An isoleucine near the end of a helix, flanked by an aspartate and a phenylalanine, marks this site on a dynein light chain from a flowering plant (Mesangiospermae). The binder is a nanobody.

Target sequence: MLEGKAVVGETDMLQTMQQDALHLAAKALDIFDVTESTDIARFIKKDFDRVHGPGWQCIVGMDFGSFVTHYHGCFIHFCIGNLAILLFKGLGREVVSSTGDC

Starting nanobody: ELQLVESGGGLVQAGGSLTVSCAASGFTFGDYVNGWSRQAPGKERELVAAIFTDGSPYYADTVKGRFTISRDNAKNTLYLQMNSLKPEDTAMYYCAARPLRYEGGRLVRRSYWGQGTQVTVSG

Predicted complex (target, then binder):
């Protein structure tokens, strides 16, 4: 399935939370085209807020850099094909993570 | 051959309710993610609601709380119950099945659309 095509980059999430993120991204791609990156981001962010508590941020695109501060255990960067997805919960704690091209 | 036929559209007063339905032949709804999209004159078609293969729904923010998607697998029929209708909901409503498949080593989306059913909300 599309989850099996994901390449996980940097993450500090527990394994089950990583699987949730990958599953949600695959579900989003069942209803949105890859060019609908804002809709994909909204879908993932809203479900993570519902399941894992508020404050999640999601960025979706083909080619972007990032540098974010996030809560411990609340960061993942992964790709499905050429689509890169960054998902994190960011408030106040200084934990620095970076992403690259997929 | 895949065929999707929508029905149930019409004219309704603002605040009213309407159910549109979509009958499928040539495939089983339960095997695909299926949905309703709408297109108003001069606007791009937008996804309104979808139902995943596991039965869970998706709703666009503009209709959440007012619309309910459901699927009857025995009748191979997709439904959209629309409540608290607003003039902004006026559009042609389309049923779709849009499977994403590997073909030739790449992902390809094949989209099958019905002819649409007109919903007009006055007032």

Every structure here, and every verdict on whether a substitution helps, harms or preserves binding, comes from computation rather than measurement. Numbering runs sequentially along each chain, without an antibody scheme. Each variant is compared with the parent sequence, the best design up to that point.

Q: What happens with R109I, in the nanobody's CDR3 loop?

A: Predicted affinity decreases sharply. The arginine hydrogen-bonds to the backbone of target L29, D30 and F32 and forms a salt bridge with target D33. Isoleucine's side chain can do neither, and the variant cannot be placed reliably.

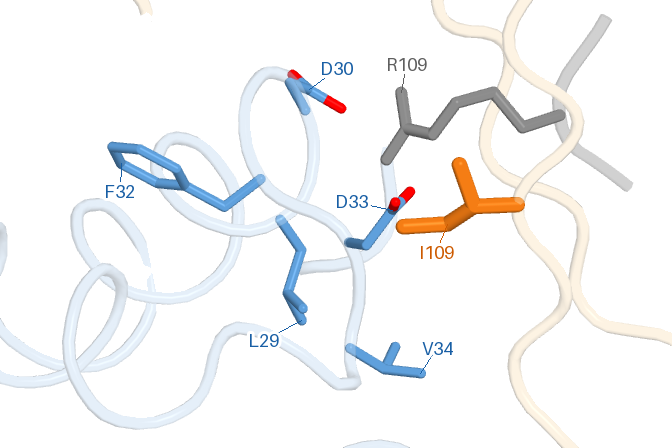
R109I beside target L29, D30, F32 and D33, with the old side chain gray, the new one orange and target residues blue. Only one of the repeated predictions is pictured each time, with dashes for its possible hydrogen bonds; the text goes by what most predictions agree on, which may be fewer bonds.

Q: How does F52Q, in CDR2, fare?

A: It scores far below the parent sequence. The phenylalanine rests against target K27, I31 and F43. Polar glutamine probably covers this largely nonpolar patch poorly, though its own position is uncertain.

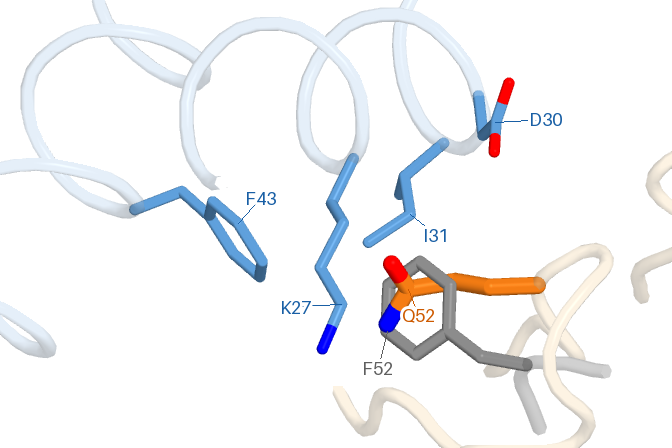
F52Q with target K27, D30, I31 and F43.

Q: What about R98N in CDR3?

A: It is predicted to bind more weakly. The salt bridge to target D33 disappears, and the short, neutral asparagine only grazes target D30. Binder F52 gains contact with target D30, and binder L107 with target V34, apparently without compensating.

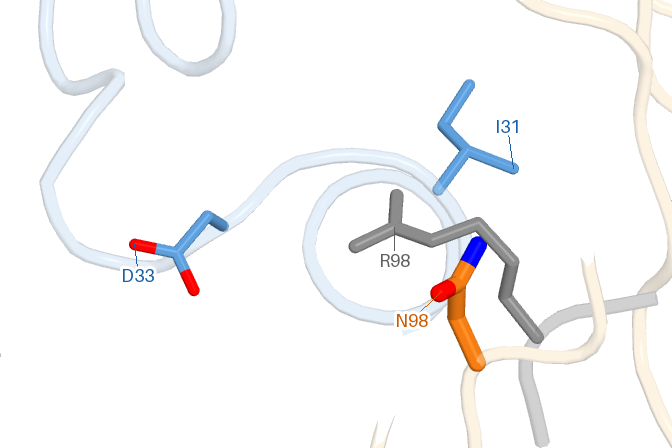
R98N near target I31 and D33.

Q: What does Y58M do in CDR2?

A: The calculation strongly disfavors it and finds no dependable pose. The tyrosine lies against target I31, F32 and F43. Methionine is also hydrophobic, so the flat ring may be what suits these aromatic neighbors.

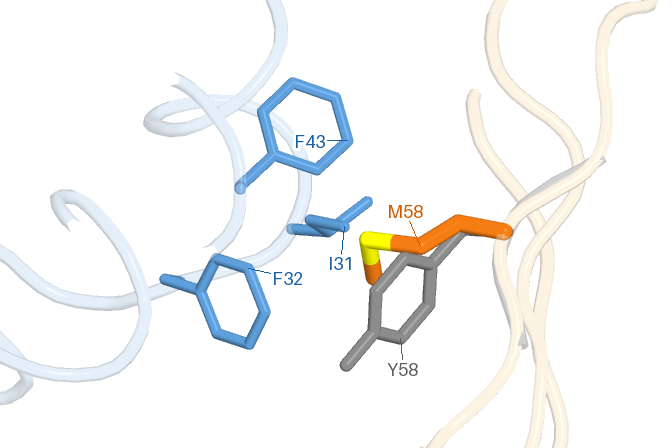
Y58M laid onto the parent's pose, with target I31, F32 and F43.

Q: And L107K in CDR3?

A: It comes out behind in the prediction. Leucine brushes target L2, while lysine brushes target M1, and the pose shifts. Binder R98 and R109 gain polar contacts with target D30, but binder D54 and S56 lose theirs with target K27, and binder Y102 leaves target K5. The cost may lie in that rearrangement.

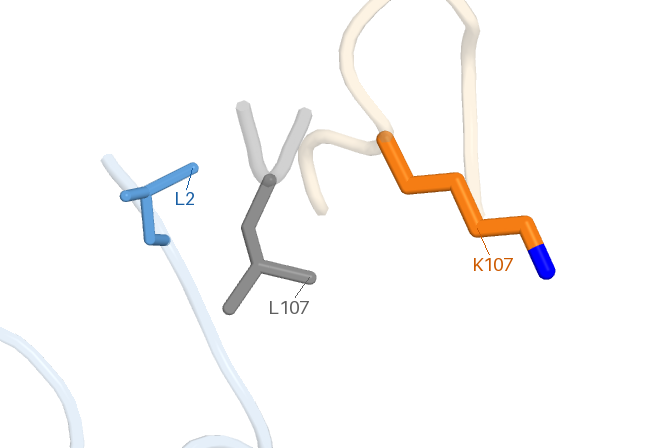
L107K beside target L2.

Q: What if V33A in CDR1 is combined with F52I and Y58D?

A: Predicted affinity falls steeply, and no trustworthy pose emerges. In the parent, binder V33 touches target D30, and the CDR2 rings cover target I31 and F43. Lost packing is a plausible cause, but the blame cannot be divided.

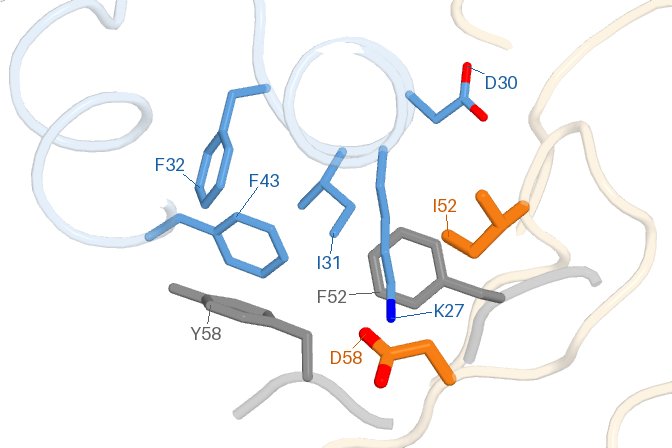
F52I and Y58D with target K27, D30, I31, F32 and F43.

Q: Where does L100V, in CDR3, land?

A: It is predicted to bind more tightly and becomes the parent sequence. Leucine only skims target L2 and L29, whereas valine settles against L2, and binder L107 now packs against target L29 and V34. The shorter side chain may let the loop sit closer to this hydrophobic surface.

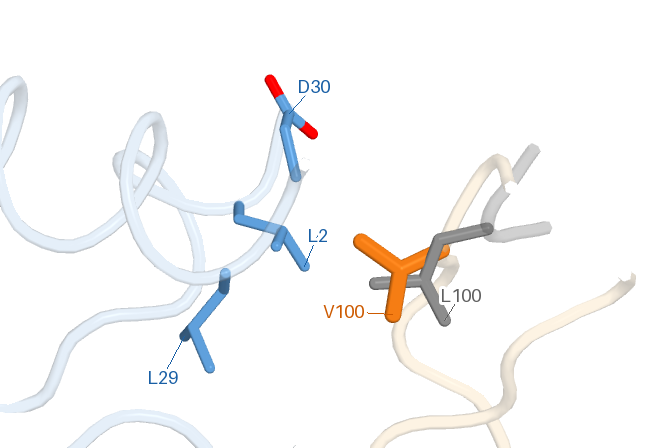
L100V with target L2, L29 and D30.

Q: What follows from R98K?

A: The variant scores far below its parent, with no reliable placement. Lysine keeps the positive charge, which suggests that pairing with target D33 also depends on arginine's reach or its broad guanidinium group.

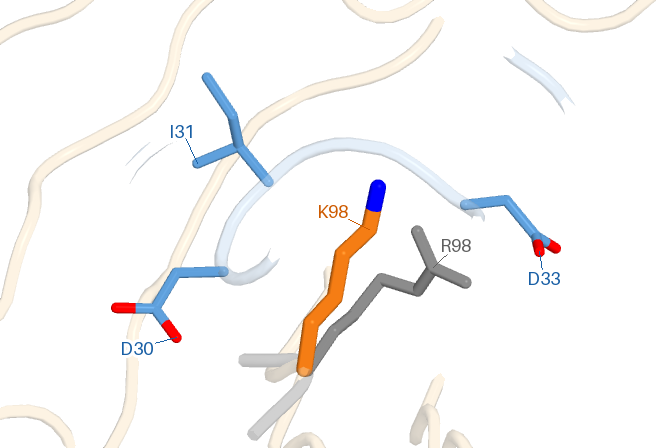
R98K near target D30, I31 and D33.

Q: How does F52E compare?

A: It is predicted to bind much more weakly, and its pose is unresolved. The ring over target I31 and F43 is gone, and a carboxylate is probably costly to bury there, especially near acidic target D30.

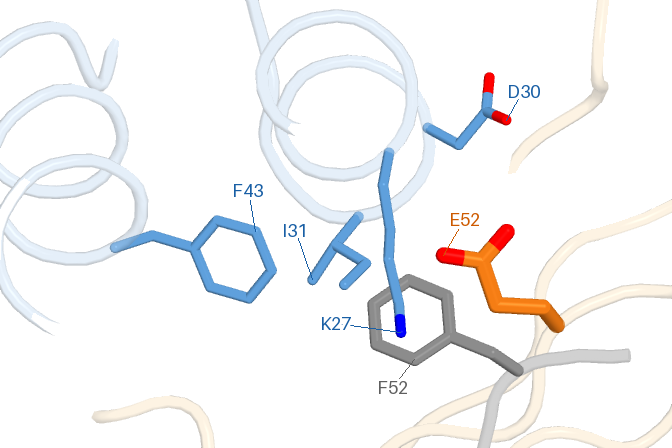
F52E with target K27, D30, I31 and F43.

Q: What is the effect of A50Y in CDR2?

A: It is heavily disfavored by the calculation. Alanine just reaches target I31. Tyrosine may be too large for that space, although without a credible pose, crowding remains an inference.

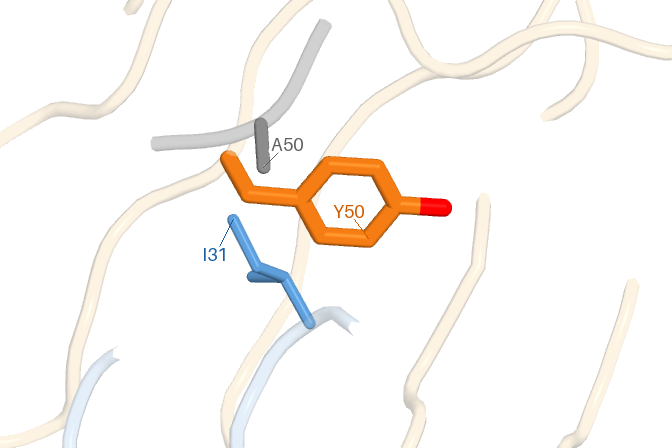
A50Y beside target I31.

Q: And Y58I?

A: It comes out far behind in the prediction, with no settled binding mode. Like methionine, isoleucine is nonpolar but lacks a ring, strengthening the case for an aromatic partner for target I31, F32 and F43.

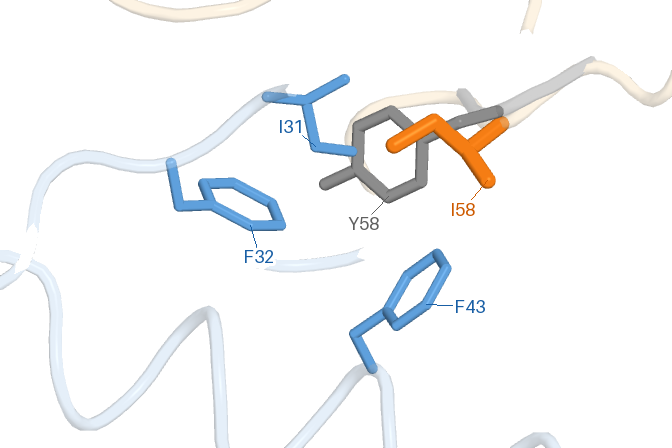
Y58I laid onto the parent's pose, with target I31, F32 and F43.

Q: What does V33T do in CDR1?

A: Predicted affinity increases, and V33T joins L100V in the parent sequence. Threonine keeps valine's packing against target D30 and adds a hydrogen bond to it. A hydroxyl on a similarly shaped side chain likely explains the gain.

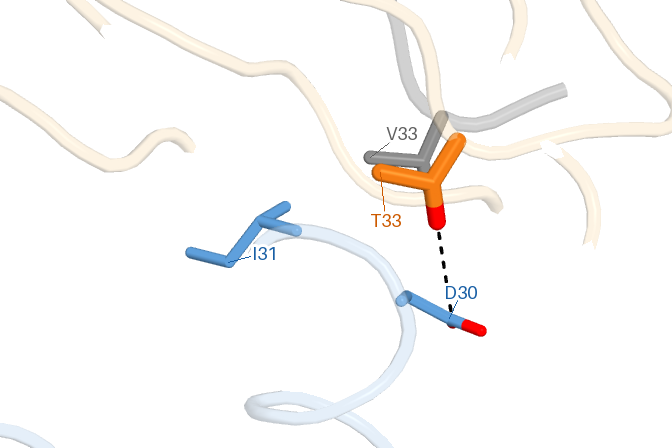
V33T with target D30 and I31.

Q: How does R98K behave in this new parent?

A: It scores far below it. This time the contacts can be read: lysine loses the bridge to target D33 and only grazes target D30 and I31. Added packing of binder R109 against target D33 does not appear to make up for it.

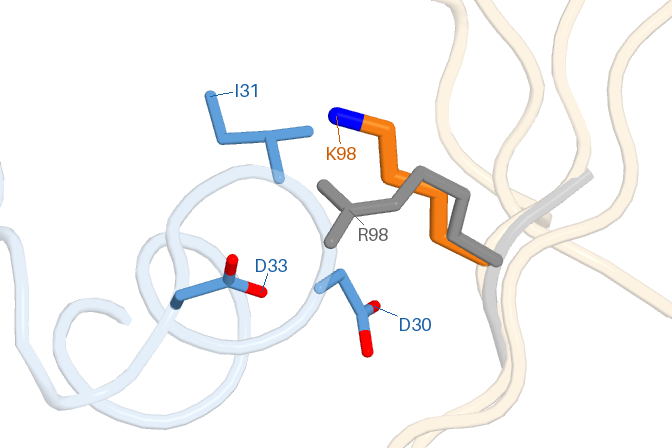
R98K beside target D30, I31 and D33.

Q: What about Y58F?

A: Predicted affinity is essentially unchanged, and the parent keeps tyrosine. Phenylalanine meets the same target residues, I31, F32 and F43. Alongside the methionine and isoleucine variants, this implies that the ring matters and the hydroxyl is dispensable.

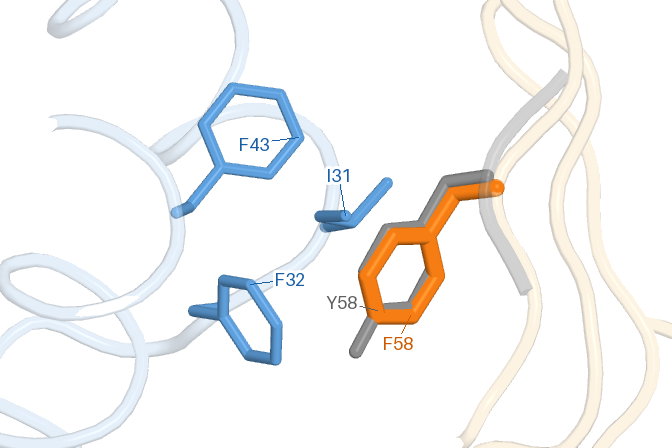
Y58F with target I31, F32 and F43.

Q: What comes of T33V, R98K and the CDR3 substitution Y102L together?

A: The variant is predicted to bind far more weakly. Valine gives up the hydrogen bond to target D30, lysine loses target D33, and leucine keeps target K5 but not G81. In the binder framework, L47 loses target F32 and D61 its salt bridge to target K46, while binder F52 gains contact with target D30. R98K alone causes a large predicted drop in this parent, so little can be concluded about Y102L.

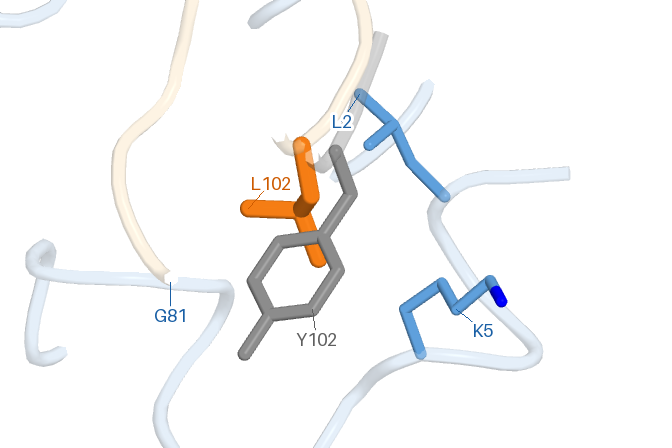
Y102L with target L2, K5 and G81.

Q: And F52W, Y102L and L107I together?

A: The calculation favors this variant, and all three substitutions enter the parent sequence. Tryptophan retains the packing against target K27, I31 and F43, extends it to D30, and hydrogen-bonds to D30 and the K27 backbone. Its ring offers both more surface and a polar NH.

Binder L102 adds target L2 to its contacts with K5 and G81. Binder I107 keeps target L29, V34 and I80 and trades L2 for L83, all nonpolar partners. Binder A50 now packs against target I31, and binder G105 forms a backbone-to-backbone hydrogen bond with target N82. In exchange, binder T33 loses its hydrogen bond to target D30, and binder D54 and S56 lose their polar links to target K27. No single substitution can claim the gain.

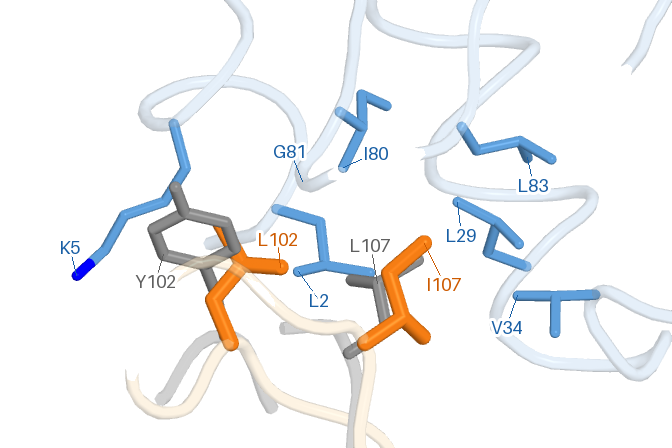
L107I and Y102L with target L2, K5, L29, V34, I80, G81 and L83.

Q: How does R109K fare?

A: Predicted affinity decreases. Lysine preserves the hydrogen bonds to the backbone of target L29, D30 and F32 and leans on F32, while binder R98 gains a bond to the target I31 backbone. The salt bridge from position 109 to target D33 is missing, however, and is the likely cost.

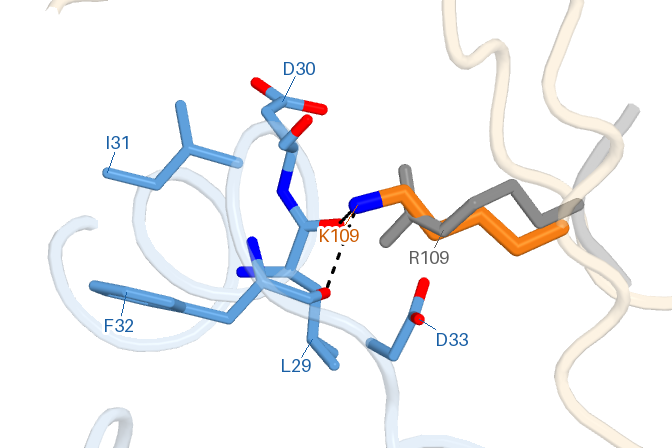
R109K with target L29, D30, I31, F32 and D33.

Q: What happens with L102Q, I107W and R109F?

A: The combination comes out far behind in the prediction. Glutamine finds no lasting partner, and tryptophan leaves target L29, V34 and L83 for L2, K5 and G81, keeping I80. Phenylalanine touches target L29 and V34 but supplies none of arginine's polar bonds. Hydrogen bonds from binder W52 to target D30 and binder G105 to target N82 also vanish, though binder R98 gains one to the target F32 backbone. Losing R109 probably contributes, but its share is not isolated.

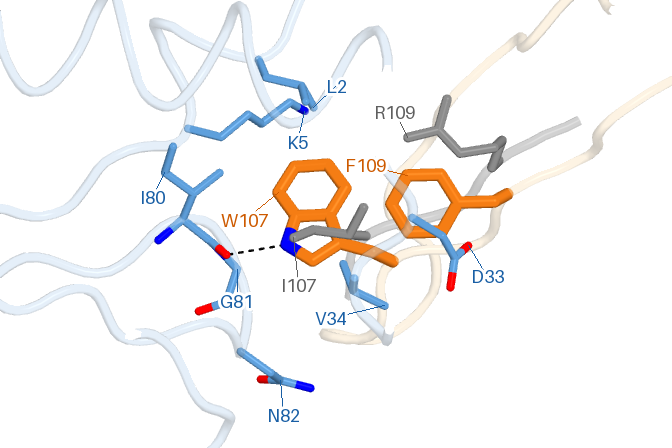
I107W and R109F with target L2, K5, D33, V34, I80, G81 and N82.

The best design overall carries V33T, F52W, L100V, Y102L and L107I. It is predicted to bind far more tightly than the starting nanobody, through a confidently modelled interface.

Final sequence: ELQLVESGGGLVQAGGSLTVSCAASGFTFGDYTNGWSRQAPGKERELVAAIWTDGSPYYADTVKGRFTISRDNAKNTLYLQMNSLKPEDTAMYYCAARPVRLEGGRIVRRSYWGQGTQVTVSG

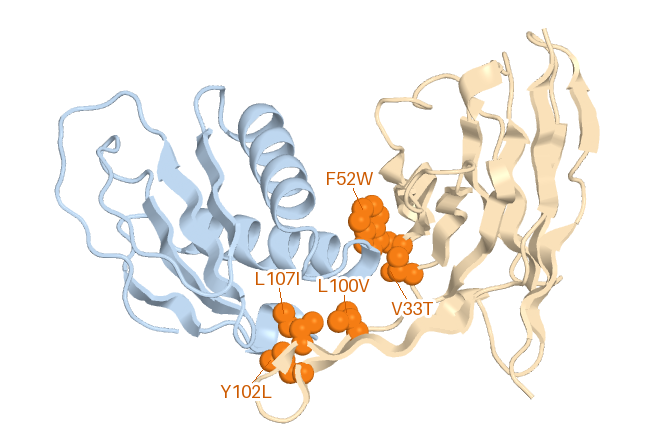
The final complex, with the target pale blue, the binder pale orange and side chains that differ from the start as orange spheres.

What, then, does this target want? The predictions favor arginines at binder positions 98 and 109, both paired with target D33, with R109 also holding the neighboring target backbone. They favor aromatic rings over target I31 and F43: tryptophan at binder 52 in the best combination, and tyrosine or phenylalanine at 58. In CDR3, the favored design uses aliphatic side chains, V100 and L102 against target L2 and I107 against target L29, V34, I80 and L83. Threonine is preferred to valine at binder 33, beside target D30, although its hydrogen bond does not persist in the final model.

The predictions argue against replacing either arginine, even with lysine, against removing the ring at binder 52 or 58, and against a bulky tyrosine at 50 or a charged lysine at 107.